# Tuning a nanobody against a bacterial nucleotidyltransferase domain

The target is a nucleotidyltransferase domain-containing protein from bacteria.

Target sequence: MLDKETVVKLAERYALEVVKMLNPQAVVLFGSYAKGTAKVDSDIDIAVILNDFTGDYLEIYKQLYRLRRNISADIEPVLLDSSRDDSGFVAEVLKTGQILGTHSN

Starting nanobody binder, numbered sequentially rather than by an antibody scheme: QVQLVESGGGLVQPGGSLRLSCAASGFTFSIRPMIWVRQAPGKGPEWIAYINYDGTSKRDDSTKGRFTISRDNAKNTLYLQMTSLKPEDTALYYCAREIDEDGNFGYRGPGTQVTVSS

The two are predicted to dock like this:
Amino acid sequence: MLDKETVVKLAERYALEVVKMLNPQAVVLFGSYAKGTAKVDSDIDIAVILNDFTGDYLEIYKQLYRLRRNISADIEPVLLDSSRDDSGFVAEVLKTGQILGTHSN
Amino acid sequence: QVQLVESGGGLVQPGGSLRLSCAASGFTFSIRPMIWVRQAPGKGPEWIAYINYDGTSKRDDSTKGRFTISRDNAKNTLYLQMTSLKPEDTALYYCAREIDEDGNFGYRGPGTQVTVSS
Repeated sequence: MLDKETVVKLAERYALEVVKMLNPQAVVLFGSYAKGTAKVDSDIDIAVILNDFTGDYLEIYKQLYRLRRNISADIEPVLLDSSRDDSGFVAEVLKTGQILGTHSN
Repeated sequence: QVQLVESGGGLVQPGGSLRLSCAASGFTFSIRPMIWVRQAPGKGPEWIAYINYDGTSKRDDSTKGRFTISRDNAKNTLYLQMTSLKPEDTALYYCAREIDEDGNFGYRGPGTQVTVSS
């Protein structure tokens, strides 16, 4: 089982590449590792939060899975849009997750 | 543990309709894109449609608009409404949570058989 410090370093490496590729609103570590409840087989859940995205989600997901190949196969990206947050999940992730990267100018 | 269980398949005559369901558990269904895939005997898997968490969807042109993907996030259920069915639609239909860069489908169910025959 990876410890949290190692997981955060892997997630930060991934977030750097995602920021270069997409310049998203935010990249956020969430789920069991962020909550401290992770087990040996837990995924590294990373939210990639866009704003008002109109492109092809499937193509972006393929790219997000390609990026993890050289970092960790435990990374599970989730592509979200802050302009489409009827459930409030995006707001909750931004409030309670660990911010790994944000939009650059 | 991720589980996906398809239902609603069967034998149907050409021109008929079917509604497939995919019950999901073991993950946060409401934030994940979902995909319907089919595989005919002796052929590779073919994606049919995907739907994102917000209901935005895309269909493959090969179905000519006869199939409609939808989801009910409150019930953790994915649907495929199929109409004007043809013999070439005969295949194993399954739902999947992800597609990798090579087009392989991970986290899939066992599928439900659709057979279109006169």

All structures and binding outcomes here are model predictions, so experiments might show something different.

## Candidate 1

Problem: The binder receives p.Ser30Gly in CDR1 and p.Glu98Leu in CDR3. Its Ser30 has no lasting target contact, while its Glu98 hydrogen-bonds to target Tyr65 near the like-charged Glu76. Would you expect these mutations to help engagement?

Solution: No, predicted engagement seems unaffected, and the starting design stays. Leu98 touches target Leu58, Tyr61 and Tyr65, with a backbone hydrogen bond to the last. Added hydrophobic contact may merely offset the lost side-chain bond.

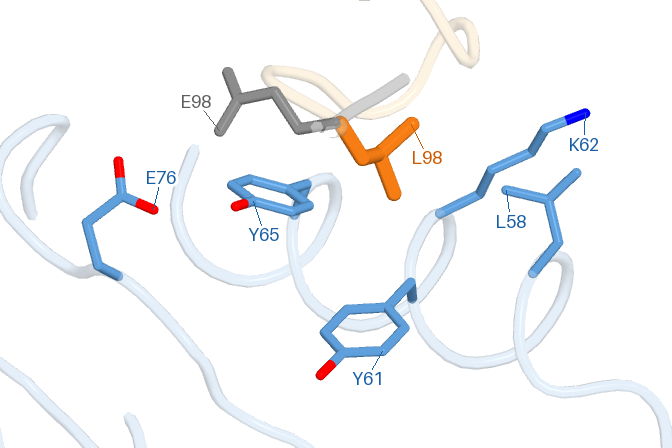
Binder p.Glu98Leu, with the old side chain gray, the new one orange, and target residues including Leu58, Tyr61, Tyr65 and Glu76 blue. In every panel, a dashed line is a polar contact in that particular model; a bond that most other predictions lack is treated as absent in the text.

## Candidate 2

Problem: In CDR1, binder Arg32 forms a salt bridge with target Asp45. In CDR2, Asn52 and Tyr53 meet target Tyr57 and Leu80 respectively, and in CDR3, Ile99 meets target Leu58 and Lys62. How would you rate p.Arg32His, p.Asn52Tyr, p.Tyr53Arg and p.Ile99Asn together?

Solution: Very harmful, the prediction suggests, and none is kept. The binder cannot be placed reliably, so its contacts are unknown. Losing charge pairing and hydrophobic contact together is a plausible cause.

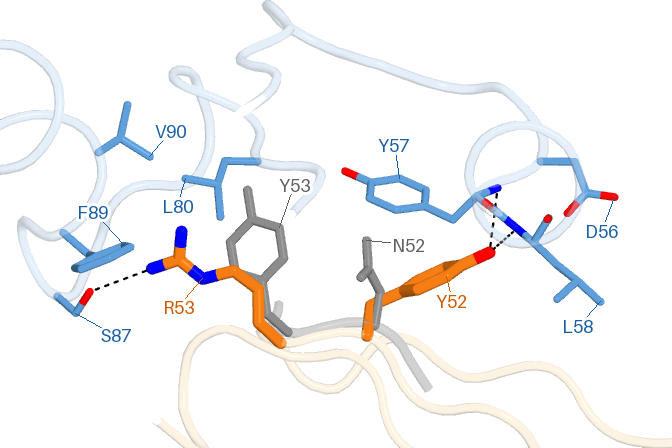
Binder p.Tyr53Arg and p.Asn52Tyr, with target Tyr57, Leu80 and Phe89.

## Candidate 3

Problem: Binder Ile35 in CDR1 grazes target Leu58, and Tyr50 in CDR2 rests against it. Binder Tyr53 hydrogen-bonds to the target backbone at Asp81 and Arg84, while binder Asp54 pairs with that arginine. Do p.Ile35Leu, p.Tyr50Asn, p.Tyr53Phe and p.Asp54Asn disrupt association?

Solution: Yes, modelled association is severely disrupted, and the set is dropped. No dependable binding arrangement emerges. Removing a ring, a hydroxyl and a charge from CDR2 may be responsible, but their effects cannot be separated.

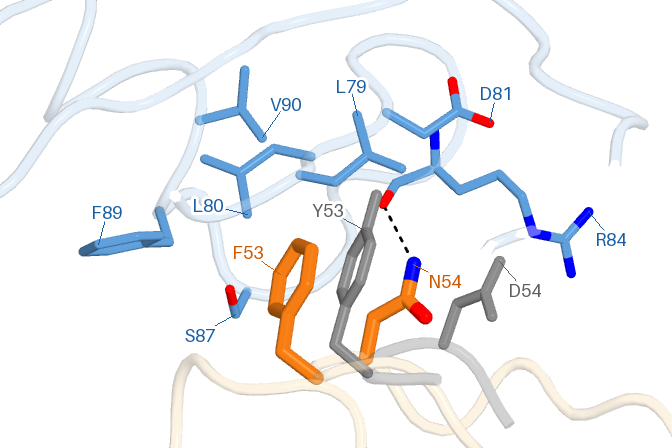
Binder p.Tyr53Phe and p.Asp54Asn, with target Leu80, Asp81 and Arg84.

## Candidate 4

Problem: Binder Thr56 in CDR2 only brushes target Arg84. Does the p.Thr56Ile variant show enhanced affinity over the running best?

Solution: No, predicted affinity is comparable, so the starting design stays. Ile56 lies more fully against target Arg84, but that contact alone apparently adds little.

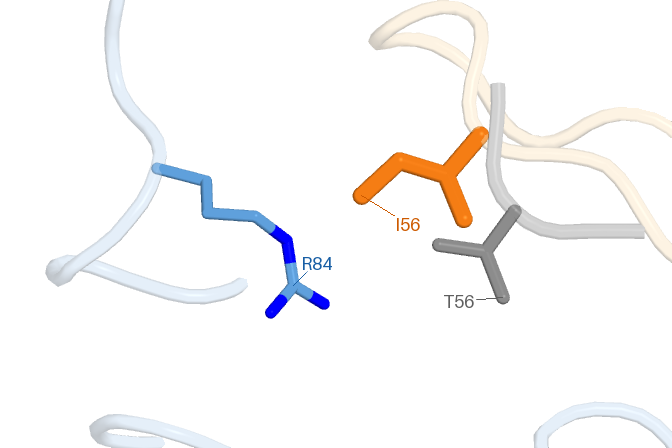
Binder p.Thr56Ile beside target Arg84.

## Candidate 5

Problem: In CDR3, binder Asp100 grazes target Lys62, and binder Glu101 forms salt bridges with target Arg66 and Arg69. Would a variant with p.Asp100Phe and p.Glu101Tyr bind better or worse than the running best?

Solution: Neither; computed binding is about the same, and the pair is not kept. Phe100 rests against target Tyr65 and Arg68, and Tyr101 against target Arg66. Aromatic packing may roughly repay the lost salt bridges.

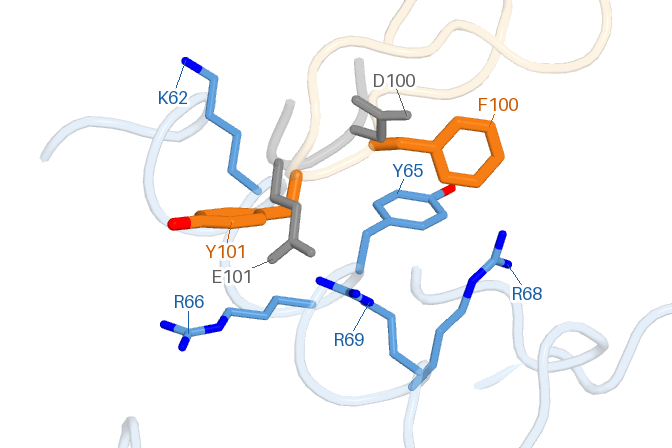
Binder p.Asp100Phe and p.Glu101Tyr, with target Tyr65, Arg66, Arg68 and Arg69.

## Candidate 6

Problem: Binder Pro33 in CDR1 touches target Tyr61, and binder Thr56 brushes target Arg84. In CDR3, Glu98 bonds to target Tyr65 near Glu76, while Ile99 meets target Leu58 and Lys62. In which direction do p.Pro33Phe, p.Thr56Ile, p.Glu98Phe and p.Ile99Val shift affinity?

Solution: Upward; predicted affinity rises greatly, making this the running best. Phe33 spans target Tyr57, Leu58 and Tyr61, and Ile56 reaches target Tyr57 and Arg84. Phe98 and Val99 keep their predecessors' packing partners, and binder Asp54 gains a hydrogen bond to target Tyr57. Broader hydrophobic coverage of the target helix and less charge repulsion probably contribute, though no single mutation can take the credit.

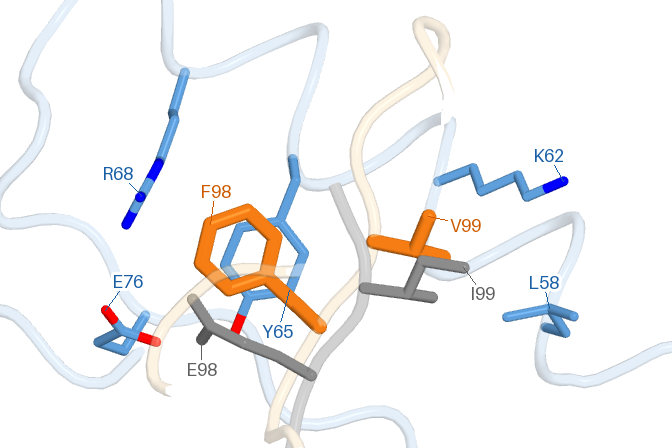
Binder p.Glu98Phe and p.Ile99Val, with target Leu58, Lys62, Tyr65 and Glu76.

## Candidate 7

Problem: Binder Asn52 sits against target Tyr57. Would you expect p.Asn52Trp to help the binder engage?

Solution: No, it is predicted to hinder engagement badly, so asparagine stays. Trp52 touches target Tyr57 and Leu79, while binder Asp54 loses its hydrogen bond to that tyrosine. The bulky indole may crowd neighbouring side chains even as it reaches more of the target.

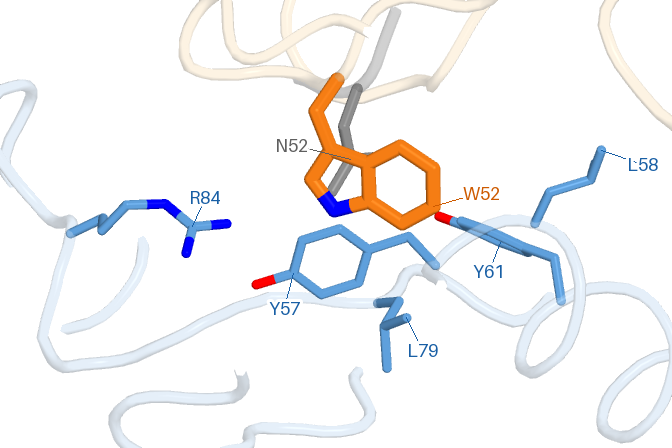
Binder p.Asn52Trp, with target Tyr57, Tyr61 and Leu79.

## Candidate 8

Problem: Binder Phe33 lies across target Tyr57, Leu58 and Tyr61. How would you rate p.Phe33Leu as a modification to binding?

Solution: Beneficial, according to the prediction, and it joins the running best. Leu33 keeps the same partners. Binder Asp54 now nestles against target Tyr57 and Arg84, although binder Tyr107 loses contact with target Glu76. The smaller hydrophobic side chain may let CDR2 settle more snugly.

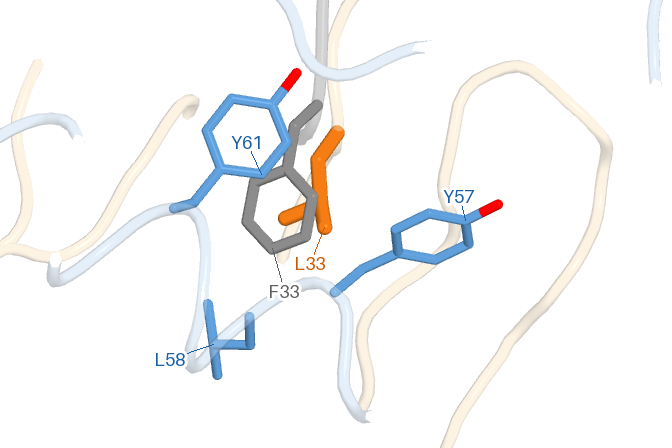
Binder p.Phe33Leu, with target Tyr57, Leu58 and Tyr61.

## Candidate 9

Problem: Binder Tyr50 hydrogen-bonds to target Asp56 and the Tyr57 backbone, and binder Tyr53 to the target backbone at Asp81 and Arg84. In CDR3, Arg97 pairs with target Glu76, and Phe98 touches target Tyr65. Do p.Tyr50Trp, p.Tyr53His, p.Arg97Gly and p.Phe98Val disrupt association?

Solution: Yes, predicted association weakens, and the set is discarded. Trp50 retains most contacts, His53 still meets target Leu80, and Val98 still meets target Tyr65. However, those backbone hydrogen bonds and the salt bridge disappear, which together may explain the decline.

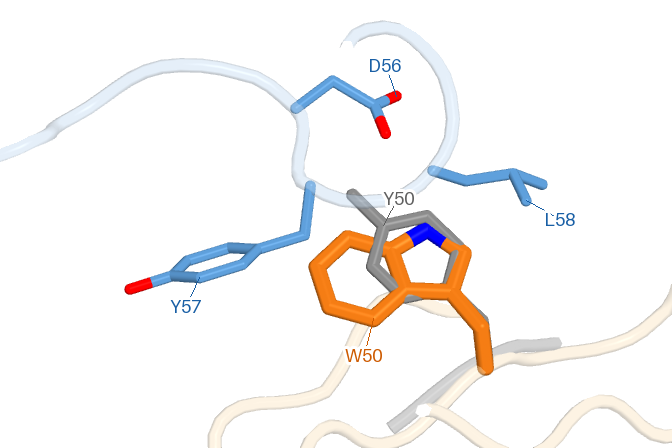
Binder p.Tyr50Trp, with target Asp56, Tyr57 and Leu58.

## Candidate 10

Problem: Binder Leu33 covers target Tyr57, Leu58 and Tyr61, while binder Tyr53 rests on target Leu80 and bonds to the nearby backbone. Do p.Leu33Tyr and p.Tyr53Asn enhance affinity over the running best?

Solution: No, computed affinity is sharply diminished, and neither is kept. Tyr33 retains only target Tyr61. Asn53 loses the backbone bonds and just skims target Leu79 and Leu80. Tyrosine may fit the first site poorly, and asparagine is probably too short for the second.

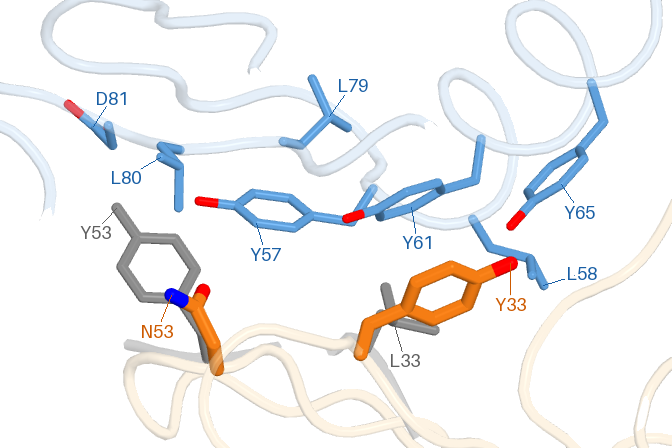
Binder p.Leu33Tyr and p.Tyr53Asn, with target Tyr57, Tyr61, Leu79 and Leu80.

## Candidate 11

Problem: Binder Glu101 pairs with target Arg66 and Arg69. Would the p.Glu101Asp variant bind better or worse than the running best?

Solution: Neither; predicted binding is about the same, and the running best stands. The shorter Asp101 keeps only the bridge to target Arg66, while binder Tyr107 regains contact with target Glu76. As in candidate 5, these salt bridges appear replaceable.

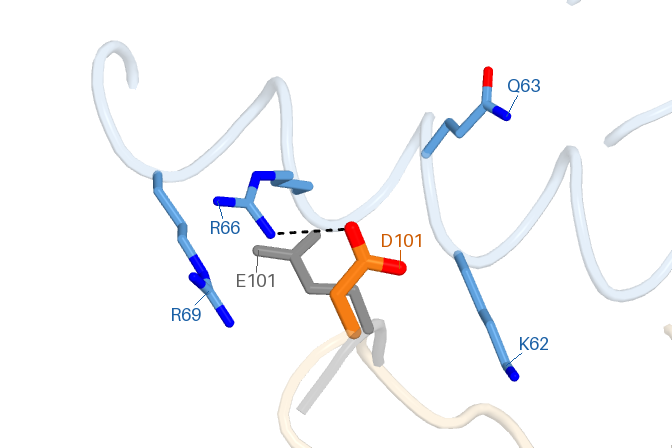
Binder p.Glu101Asp, with target Lys62, Arg66 and Arg69.

## Candidate 12

Problem: Binder Glu101 still pairs with target Arg66 and Arg69, whereas Asn104, also in CDR3, has no persistent target partner. In which direction do p.Glu101Asp and p.Asn104Arg shift affinity?

Solution: Upward; affinity is predicted to rise, and both enter the running best. Asp101 merely grazes target Arg69, and Arg104 makes no lasting contact. Since p.Glu101Asp alone is neutral, the gain seems to need Arg104, but the contacts do not explain why.

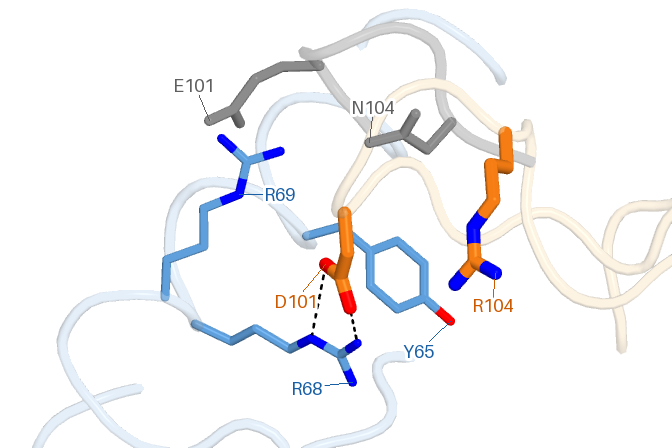
Binder p.Glu101Asp and p.Asn104Arg, with the old binder overlaid on the new pose, and target Tyr65, Arg68 and Arg69.

## Candidate 13

Problem: Binder Arg32 bridges to target Asp45 and Glu76, and binder Tyr53 engages target Leu80 and the nearby backbone. Would you expect p.Arg32Phe and p.Tyr53Arg to help engagement?

Solution: No, they are expected to hinder it greatly, and both are dropped. Phe32 lies against target Glu76 and Val78. Arg53 touches target Leu80 and Phe89 and hydrogen-bonds to Ser87. These contacts probably cannot replace the lost charge pairing and backbone bonds.

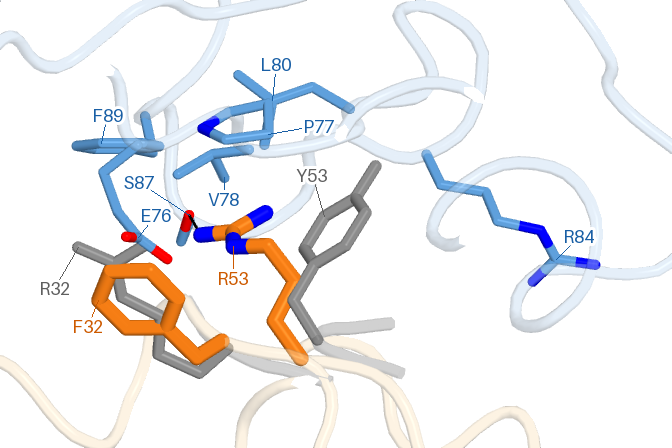
Binder p.Arg32Phe and p.Tyr53Arg, with target Glu76, Val78, Leu80 and Ser87.

## Candidate 14

Problem: Binder Tyr50 lies along target Asp56, Tyr57 and Leu58, making hydrogen bonds there, while binder Arg97 pairs with target Glu76. How would you rate p.Tyr50Glu with p.Arg97Thr?

Solution: Very harmful to modelled binding, so the running best stands. Glu50 still touches target Leu58 but brings a negative charge near target Asp56, and Thr97 has no stable partner. Repulsion, lost ring packing and a broken salt bridge may all contribute.

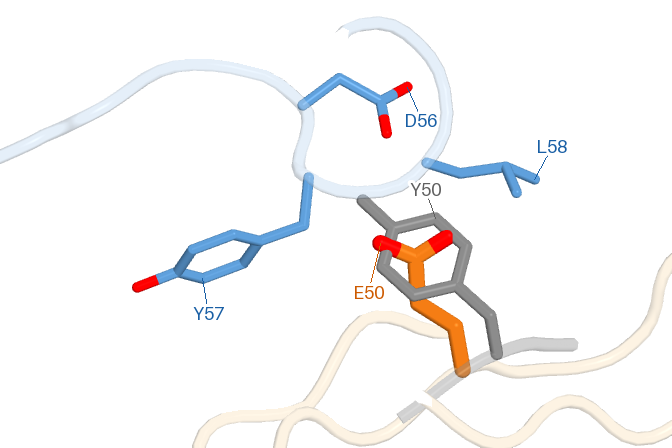
Binder p.Tyr50Glu, with target Asp56, Tyr57 and Leu58.

## Candidate 15

Problem: Binder Ile56 touches target Tyr57 and Arg84, and binder Phe98 now spans target Leu58, Tyr61, Lys62 and Tyr65. Do the reversions p.Ile56Thr and p.Phe98Glu disrupt association?

Solution: Yes, computed association suffers, and neither is adopted. Thr56 keeps target Tyr57 and hydrogen-bonds to Arg84. Glu98 touches target Tyr65 and bridges to Arg68, but again approaches the acidic Glu76. Given candidate 4, position 98 is the likelier cause, although that comparison uses a different background.

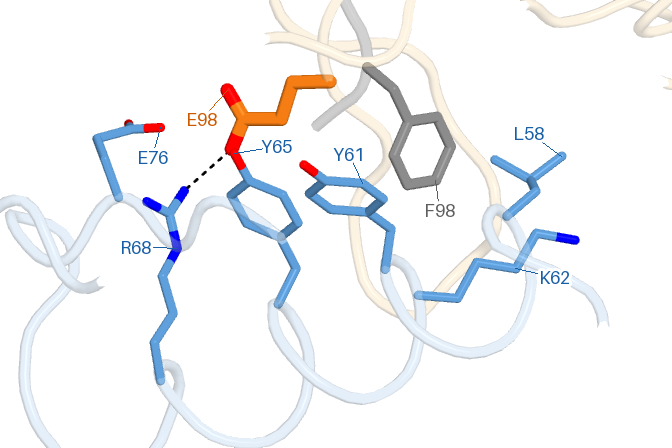
Binder p.Phe98Glu, with target Tyr61, Tyr65, Arg68 and Glu76.

## Candidate 16

Problem: Binder Asn52 rests against target Tyr57. Does the p.Asn52Gln variant show enhanced affinity over the running best?

Solution: No, predicted affinity is comparable, and asparagine stays. Gln52 keeps that contact and hydrogen-bonds to the backbone of target Leu79. Binder Tyr53 and Asp54 lose bonds to target Arg84 and Tyr57 respectively, so the longer amide may simply trade interactions.

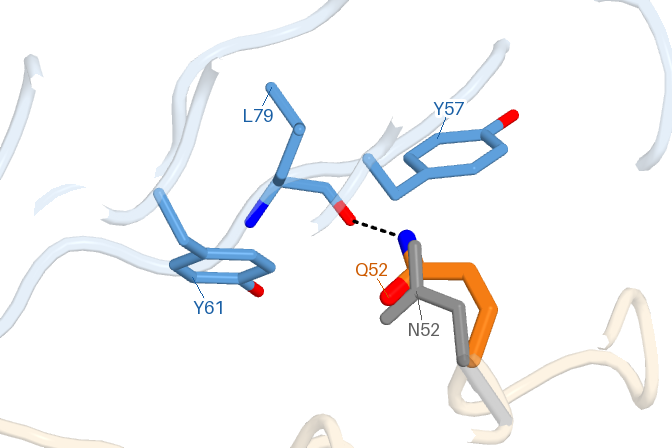
Binder p.Asn52Gln, with target Tyr57, Tyr61 and Leu79.

## Candidate 17

Problem: Binder Ile35 makes only glancing contact with target Leu58. Would the p.Ile35Tyr variant bind better or worse than the running best?

Solution: Worse, by prediction, so isoleucine stays. Tyr35 finds no consistent partner, and binder framework residue Trp47 loses its contact with target Leu58. The larger ring may disturb the binder's own packing beneath the interface.

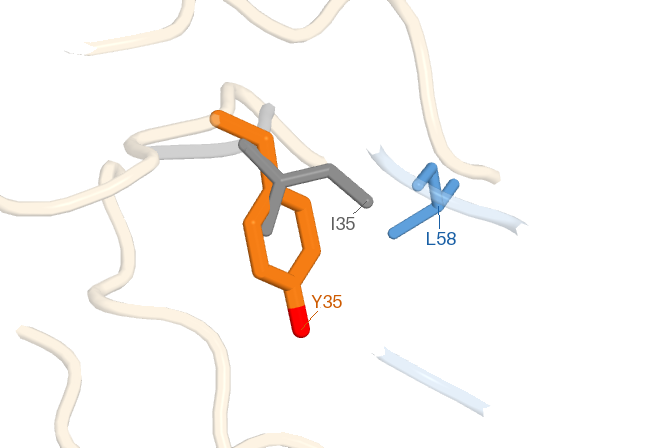
Binder p.Ile35Tyr, with target Leu58.

## Candidate 18

Problem: Binder Asn52 meets target Tyr57, and binder Phe98 covers target Leu58, Tyr61, Lys62 and Tyr65. In which direction do p.Asn52Val and p.Phe98Val shift affinity?

Solution: Downward; predicted affinity drops, and the pair is discarded. Val52 keeps target Tyr57, but binder Asp54 loses its hold there, and Val98 scarcely reaches target Tyr65. Reduced helix coverage is a plausible cause, though neither mutation is tested alone.

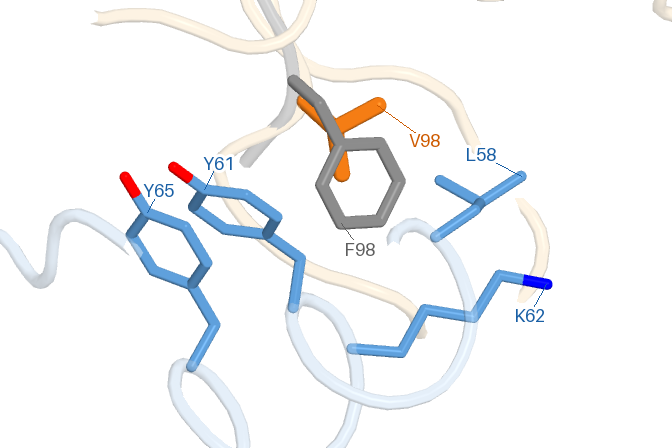
Binder p.Phe98Val, with target Leu58, Tyr61, Lys62 and Tyr65.

## The resulting design

Candidate 12 is the overall best, with far better predicted binding than the start. It carries p.Pro33Leu, p.Thr56Ile, p.Glu98Phe, p.Ile99Val, p.Glu101Asp and p.Asn104Arg.

Final sequence: QVQLVESGGGLVQPGGSLRLSCAASGFTFSIRLMIWVRQAPGKGPEWIAYINYDGISKRDDSTKGRFTISRDNAKNTLYLQMTSLKPEDTALYYCARFVDDDGRFGYRGPGTQVTVSS

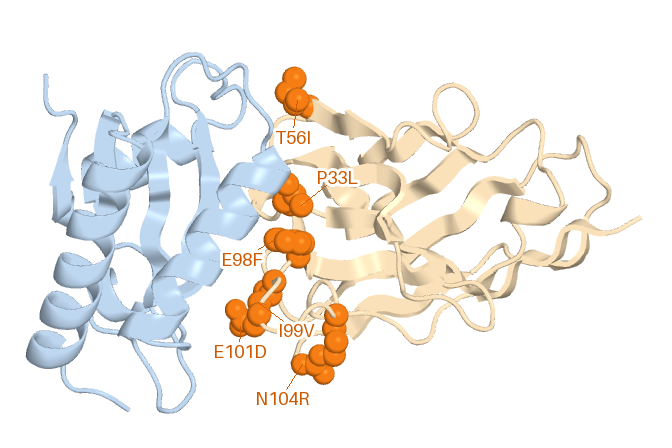
The whole final complex, with the target pale blue, the binder pale orange, and side chains that differ from the start as orange spheres.

## What this target wants from a binder

The predictions favor well-fitted hydrophobic side chains along the target helix from Tyr57 to Tyr65. On the binder, leucine suits position 33 better than phenylalanine, while Phe98 provides broad coverage, supported by Trp47, Ile56 and Val99. Binder Ile31 covers a separate patch at target Val78 and Phe89.

They also favor keeping binder Tyr50 and Tyr53, which combine ring packing with hydrogen bonds, and a modest amide at position 52. Complementary charges surround this core: binder Arg32 faces target Asp45 and Glu76, while binder Arg97, Lys58 and Asp54 face target Glu76, Asp56 and Arg84 respectively. Binder position 101 is tolerant, and Arg104 alongside Asp101 is favored without a clear structural reason.

The predictions argue against bulky rings at binder positions 35 and 52. With less certainty, because those mutations come in groups, they also disfavor acids facing target Asp56 or Glu76, shrinking binder Phe98 to valine, and replacing binder Arg32, Tyr50, Tyr53 or Arg97.